Edits to a minibinder against a WG repeat-containing protein

The target is a WG repeat-containing protein from Eubacteriales.

Target sequence: MQNRIYYVYDADSNTLYETEGSSGPAESIPANLPIDKLLAVQKGTLVDETEDAGGLTWYPDEGTPYAIASRAGTLVTNFVYQAAAMSTDKLIAVQNGTGNWGYVNETGEEVIPCEYRPILHYGHTELSYPAPELFGFVVLQDESGQYLVKDVVGKTLIRAGQYEKLAPSLQQNCFWAQQSGMWGLLDLSAFL

Starting binder sequence: GLIIDLKLDENDDGTFDATITVTDEDGNETTVTLEDADDDDLEDVAEVIVKKIKESGDGDIIERGESKDPDKIIEIFYLAPLLLL

This is the structural model for those sequences.
């Protein structure tokens, strides 16, 4: 597994940096180079601990809040999220201060408000993740534990509680659905 | 499109064998088996699937599963998109 990549906004230089955390130096993201997905960004102070050629290092504080940057590298939210995950080119999952998850788009809009819990990972009672946006849709679990699906503008495709469980699928426009204890594939291609 | 068949066979000791068969658009099949896996290895099974998707390039995907515990099939198929990010 590759090292995790972090994105740091240095307010002093007004520059966005990419880094592998404390294991390596931070490098500025070049202007005009498109990024292939939305970025979760933390504010940080970069330190030049090497006197050779400017090896900048980032020392993150635990709990530093996140902002979201567009694919152009522009911050589109304030630094208000306690976590962010599952970034695609359309949406990124964000966690607010109460621990609930929602999704932010390219313009910084919370198209899915932070009102949802992460989906409990099947086979594990303690592990859960927000689902990534796939093919323009997000599988969600509400606070009462009911599953639903919304699109990238927050419009509901599958209502909460219509199925016992829902899961994403790598089959475009399809969702795994459980009803009466049985799993089947919902193919919604004809409606899209 | 790419067809991904995932079969889980339970062993006597509570582990399972995961057989992943990938059929490309030309009908060529490749098969990988992970033996004696347990619930801590579900991500490893998904990683094999993701590797095969990346090797085959673009195309629609069809997921098919066979198991006495279909929740495990769905969990593995759910992990695959997480690993593609």
């Amino acid at each position: 597994m590759q090292n995790r990549i972090y994105y740091v906004y240095d307010a002093d230089s007004n520059t966005l940096y990419e880094t592998e955390g404390s294991s390596g130096p931070a490098e500025s993201i070049p202007a005009n180079l498109p990024i292939d997905k939305l970025l979760a960004v933390q504010k940080g102070t970069l330190v030049d601990e090497t006197e050779d050629a400017g090896g900048l290092t980032w020392y993150p504080d635990e709990g530093t809040p996140y902002a979201i940057a567009s694919r152009a590298g522009t911050l589109v939210t304030n630094f208000v999220y306690q976590a962010a995950a599952m970034s695609t080119d359309k949406l990124i999952a964000v966690q607010n201060g109460t621990g609930n998850w929602g999704y932010v788009n390219e313009t910084g809009e919370e198209v899915i408000p932070c009102e949802y819990r992460p989906i409990l990972h099947y086979g594990h009672t303690e592990l859960s993740y927000p689902a990534p946006e796939l093919f323009g849709f997000v599988v969600l679990q509400d606070e009462s534990g009911q599953y639903l699906v919304k699109d990238v503008v927050g419009k509901t495709l599958i209502r909460a509680g219509q199925y016992e469980k829902l899961a994403p699928s790598l089959q475009q426009n399809c969702f795994w659905a459980q009803q009466s204890g049985m799993w089947g594939l919902l193919d919604l291609s004809a409606f899209l | 499109g790419l067809i991904i068949d995932l079969k889980l066979d339970e062993n006597d000791d509570g582990t399972f064998d995961a057989t992943i068969t990938v059929t490309d658009e030309d009908g060529n099949e490749t098969t990988v088996t992970l033996e004696d896996a347990d619930d801590d290895d579900l991500e490893d099974v998904a990683e094999v699937i993701v590797k095969k998707i990346k090797e085959s390039g673009d195309g629609d995907i069809i997921e098919r599963g066979e198991s006495k515990d279909p929740d495990k099939i769905i969990e593995i198929f759910y992990l695959a998109p997480l690993l593609l990010l």

All structures and effects on binding described here are computed, not measured, and may be mistaken.

If L82Y is made in the starting binder, binding to the target is likely to be poorer. L82, in the binder's second helix, lies against target M86, Y129 and P132. Tyrosine keeps these partners, reaches target P130 and hydrogen-bonds to the Y129 backbone, while binder D71 gains a hydrogen bond to target Q178. These added contacts do not explain the decline. The starting binder remains the working design.

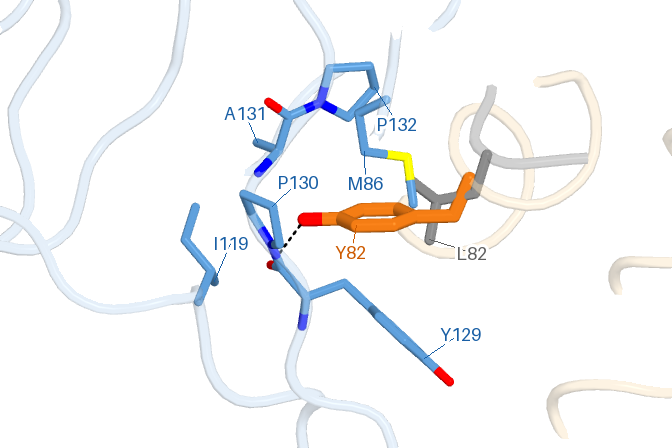
L82Y beside target M86, Y129, P130 and P132, with the old side chain in gray, the new one in orange and target residues in blue. Each close-up shows one of several predicted models, with close polar atoms joined by dashes; the text goes by what most predictions agree on, which may be fewer bonds.

With P70S in place, the binder is predicted to underperform the working design. P70, at the start of the second helix, rests against target W183, which serine only grazes. The small polar side chain probably covers too little of the indole ring, and proline is retained.

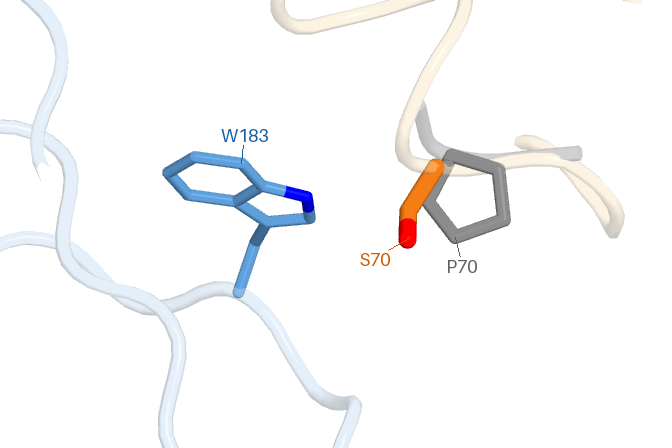
P70S beside target W183.

According to the structural model, I74P greatly decreases binding. I74, in the second helix, sits among target Y122, W176 and W183, whereas the proline design cannot be placed reliably on the target. Proline lacks a backbone amide hydrogen and may distort the helix where it meets these aromatic rings. The edit is dropped.

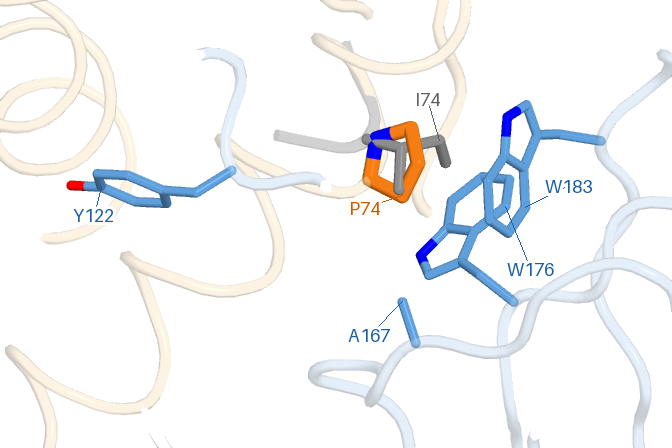
I74P with target Y122, W176 and W183.

Predicted affinity after E63Q stands far below that of the working design. E63, in the binder's fourth strand, hydrogen-bonds to target S169 and W176, leans on L170 and bonds through its backbone to Q171. With glutamine, no dependable binding arrangement emerges. Since the two side chains are close in size, the carboxylate's charge or its capacity to accept hydrogen bonds probably matters. E63 stays.

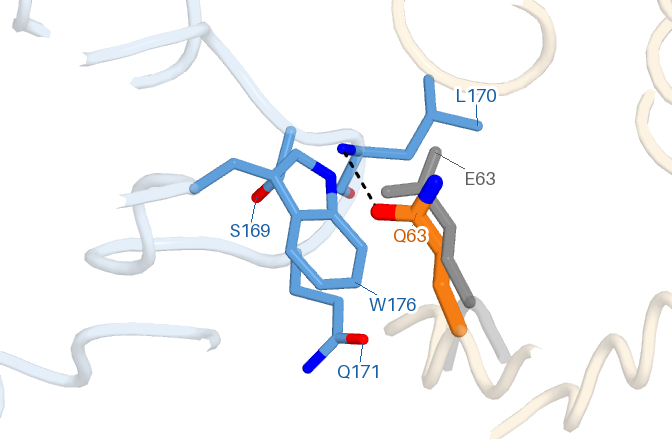
E63Q with target S169, L170, Q171 and W176.

The edit P81I is expected to make the binder bind the target better. P81, late in the second helix, touches target L134 and L170, and isoleucine extends this contact to P168 and S169. Elsewhere, binder E63 settles against target S169 and binder L85 loses target M86. Fuller coverage of this mostly nonpolar patch may explain the gain, as may a more regular helix without the proline. P81I enters the working design.

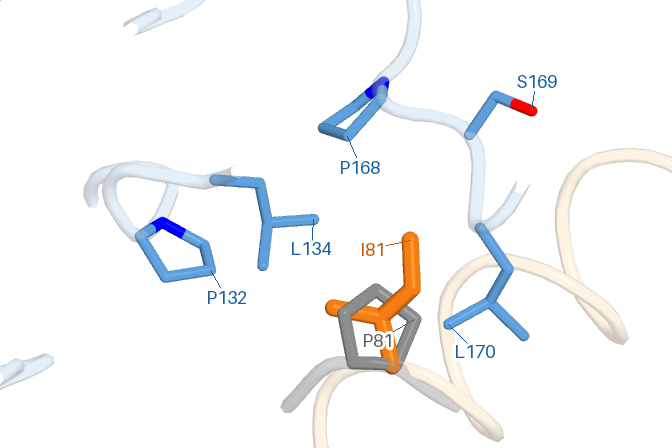
P81I with target L134, P168, S169 and L170.

If D71E is added, binding is likely to be better. D71, early in the second helix, hydrogen-bonds to target W183. Glutamate, one methylene longer, instead lies along that ring and forms a salt bridge with target K165. The new charge pair appears to outweigh what is given up, including a hydrogen bond from binder E75 to the backbone of target Y122. The working design now carries D71E+P81I.

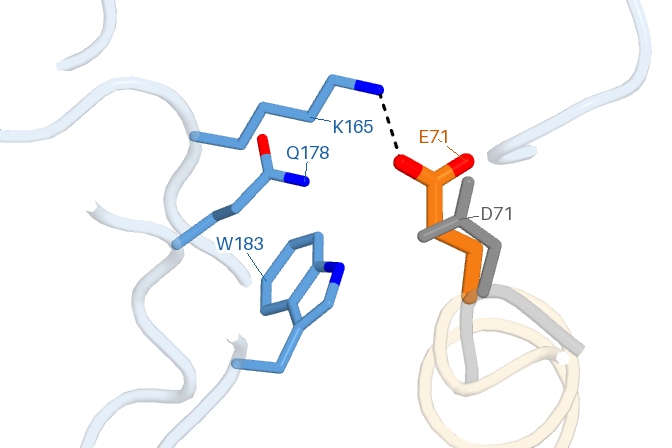
D71E with target K165, Q178 and W183.

With E63I in place, the binder is predicted to fall far short of the working design. Isoleucine still touches target L170 and keeps the backbone bond to Q171, but cannot make glutamate's hydrogen bonds to S169, W176 and the L170 backbone. Binder I61 and I62 also lose contact with target L170 and Q171, respectively, suggesting that the polar bonds hold this strand in position. The edit is not kept.

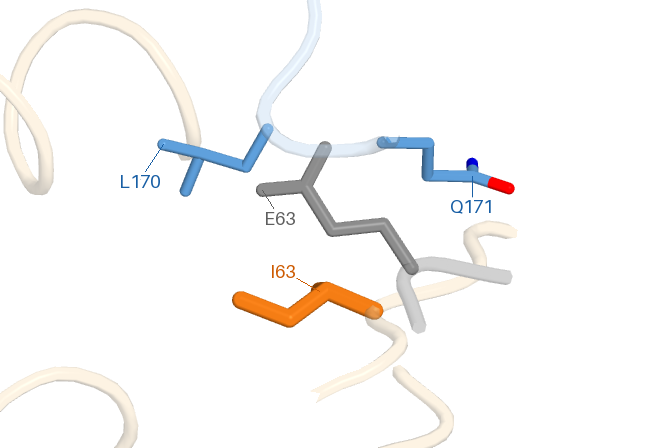
E63I with target L170 and Q171, the old binder superimposed on the new pose.

In the structural model, E63I+I74V+F77Y sharply decreases binding. The binder shifts, and its residue 63 leaves target S169, L170, Q171 and W176 to pair with the backbone of target E27 and touch I29. In the second helix, V74 keeps target W176 and W183 but not Y122, while Y77 retains target W176, meets P25 and E27, and hydrogen-bonds to the P25 backbone. Binder I61, I62 and L84 lose their contacts with target L170 or Q171. E63I is very damaging alone and could account for the result, so the other two edits cannot be judged here. This design is set aside.

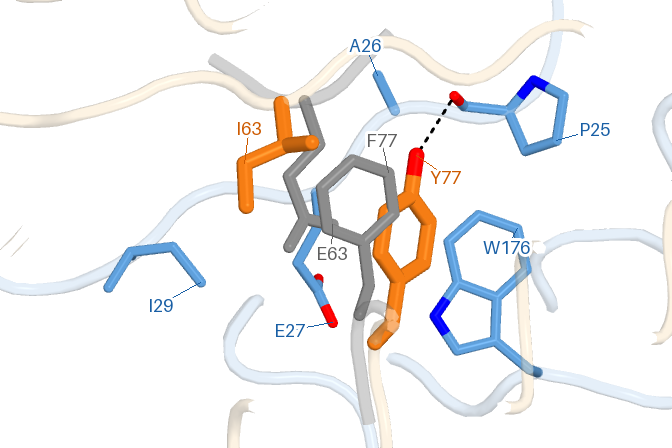
E63I and F77Y with target P25, E27, I29 and W176, the old binder superimposed on the new pose.

Computed affinity after E63S stands far below that of the working design. Of glutamate's contacts, serine preserves only the backbone bond to target Q171. Binder I53 and F77 now reach target L170, while binder L84 loses it. Polarity alone seems insufficient at this position, probably because serine is too short to span target S169 and W176. Glutamate is retained.

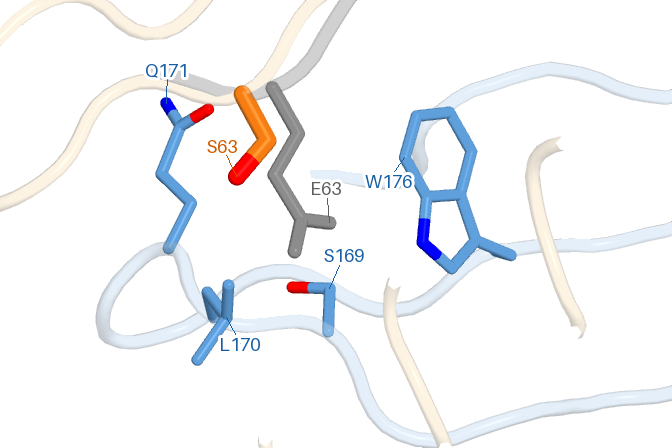
E63S with target S169, L170, Q171 and W176.

The edit L85I is expected to make little difference to binding. This terminal loop residue of the binder touches target P132 as either leucine or isoleucine, so the position of the branch seems unimportant. The working design keeps L85.

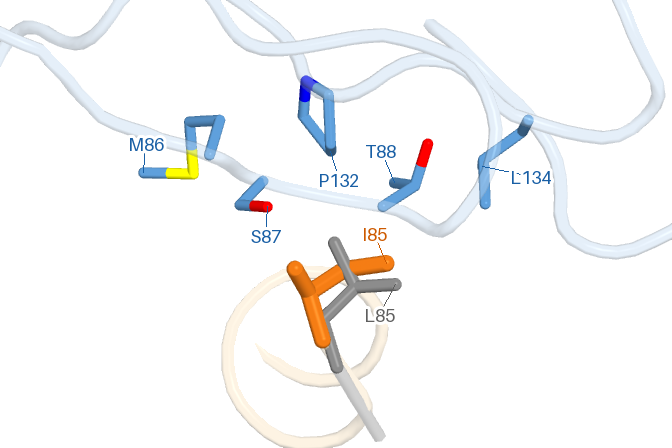
L85I with target M86, P132 and L134.

If L42Y+E63I+I74V is made, binding is likely to be much poorer. Beforehand, L42 in the binder's first helix touches target H124, binder E63 makes its hydrogen bonds, and binder I74 meets target Y122, W176 and W183. Afterward, the placement of the binder is too uncertain to assign contacts. Loss of the glutamate is again a plausible cause, and the combination is discarded.

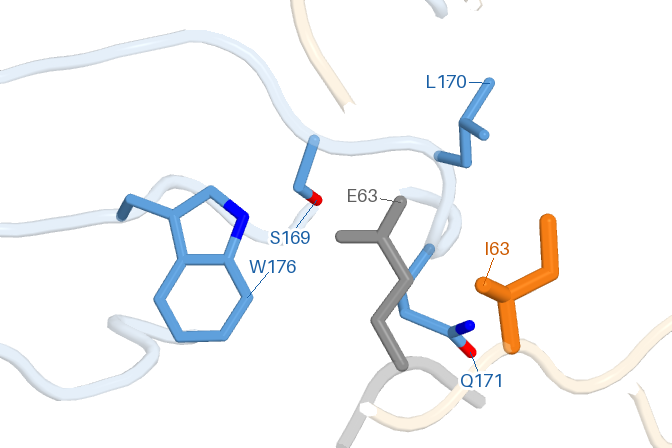
E63I with target S169, L170, Q171 and W176.

With I61L+E63T+Y78M in place, the binder is predicted to underperform the working design by a wide margin. In the fourth strand, L61 touches target L170 as isoleucine does, but T63 keeps only the backbone bond to target Q171. In the second helix, Y78 lies against target L120, Y122, P132 and P168, whereas methionine reaches L120 and A167. The missing carboxylate and the missing aromatic ring may both contribute, though this design does not separate them. None of the edits is adopted.

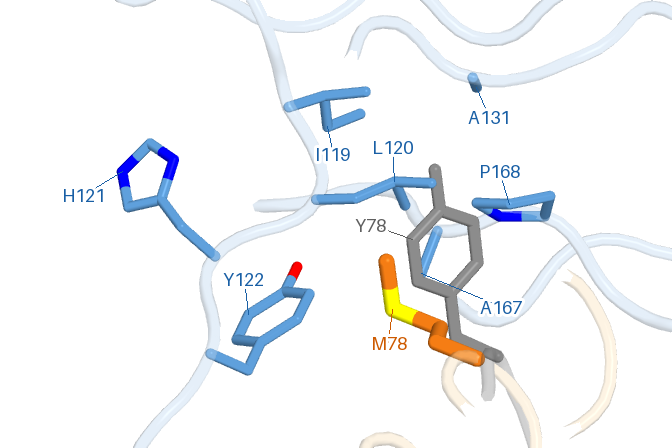
Y78M with target L120, Y122, A167 and P168.

According to the model, A80G+I81Y+L82R strongly decreases binding. All three edits lie in the second helix. A80 only brushes target L170, and glycine makes no lasting contact. Y81 keeps the partners of isoleucine and adds a hydrogen bond to the backbone of target S169, while R82 keeps target M86 but trades P132 for Y129. These modest changes do not explain so large a loss. Glycine may loosen the helix, tyrosine may crowd its site, or arginine's charge may suit the nonpolar surface poorly. The working design is unchanged.

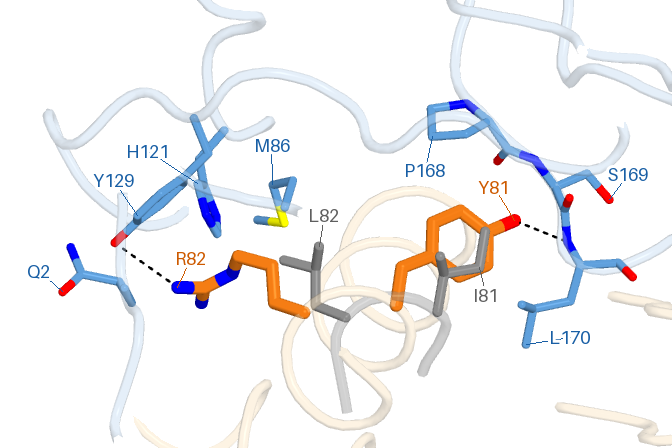
I81Y and L82R with target M86, Y129, P168, S169 and L170.

Modelled affinity after E63L+I74L+E75Q lies far below that of the working design. The edits replace the strand's hydrogen-bonding glutamate, the isoleucine facing target W176 and W183, and a second-helix glutamate that rests on target H121 and Y122. No trustworthy bound structure results. Earlier designs point to the loss of E63, although the helix edits may share responsibility. The combination is not carried forward.

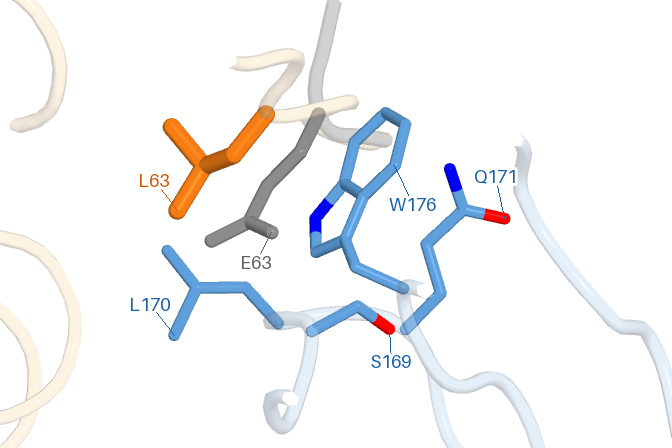
E63L with target S169, L170, Q171 and W176.

The combination L42Y+P70M+I74V is expected to make the binder bind the target better. Binder residue 42 moves from target H124 to Y122, and M70 reaches target W176 as well as W183. V74 keeps both tryptophans but gives up target Y122, which now hydrogen-bonds to binder D69 and touches binder E71 and K72. Better enclosure of these aromatic rings may underlie the gain, but no single edit can be credited. The result also suggests that E63I was the main liability in L42Y+E63I+I74V. All three edits join the working design.

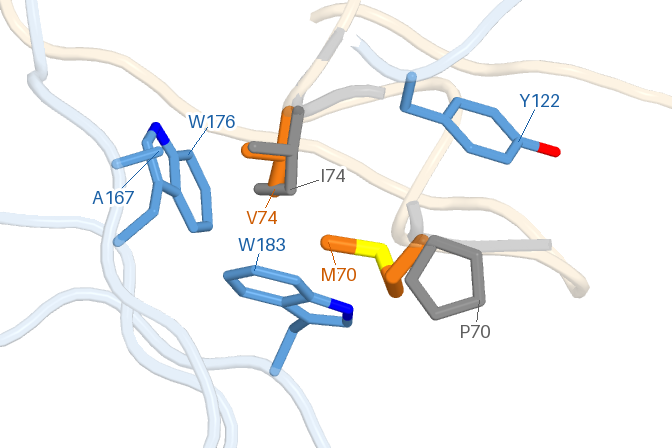
I74V and P70M with target Y122, W176 and W183.

The best design overall carries L42Y+P70M+D71E+I74V+P81I. It is predicted to bind far better than the starting binder, and its interface is modelled with confidence.

Final binder sequence: GLIIDLKLDENDDGTFDATITVTDEDGNETTVTLEDADDDDYEDVAEVIVKKIKESGDGDIIERGESKDMEKIVEIFYLAILLLL

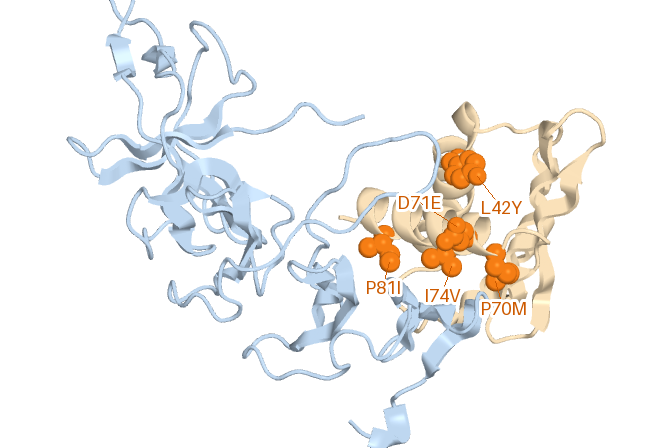
The final complex, with the target in pale blue, the binder in pale orange and side chains that differ from the start as orange spheres.

Against this target, the predictions favor above all a glutamate at binder position 63, hydrogen-bonded to target S169, W176 and the L170 backbone. Glutamine, isoleucine and serine each fare far worse there, as does every combination that removes it. Early in the second helix, they favor nonpolar residues at binder positions 70 and 74 against target W176 and W183, and a glutamate at 71 long enough to reach target K165. Binder M70 and V74 do well as a set with Y42, which contacts target Y122.

Farther along the binder, the predictions favor aliphatic side chains: isoleucine at 81 against target L134, P168 and L170, leucine at 82 against target M86 and P132, and either residue at 85. Binder F77 and Y78 supply aromatic contacts, though neither is tested alone. The changes to avoid are serine at 70, proline at 74, tyrosine at 82 and the combination A80G+I81Y+L82R, all predicted to weaken binding even where they add contacts.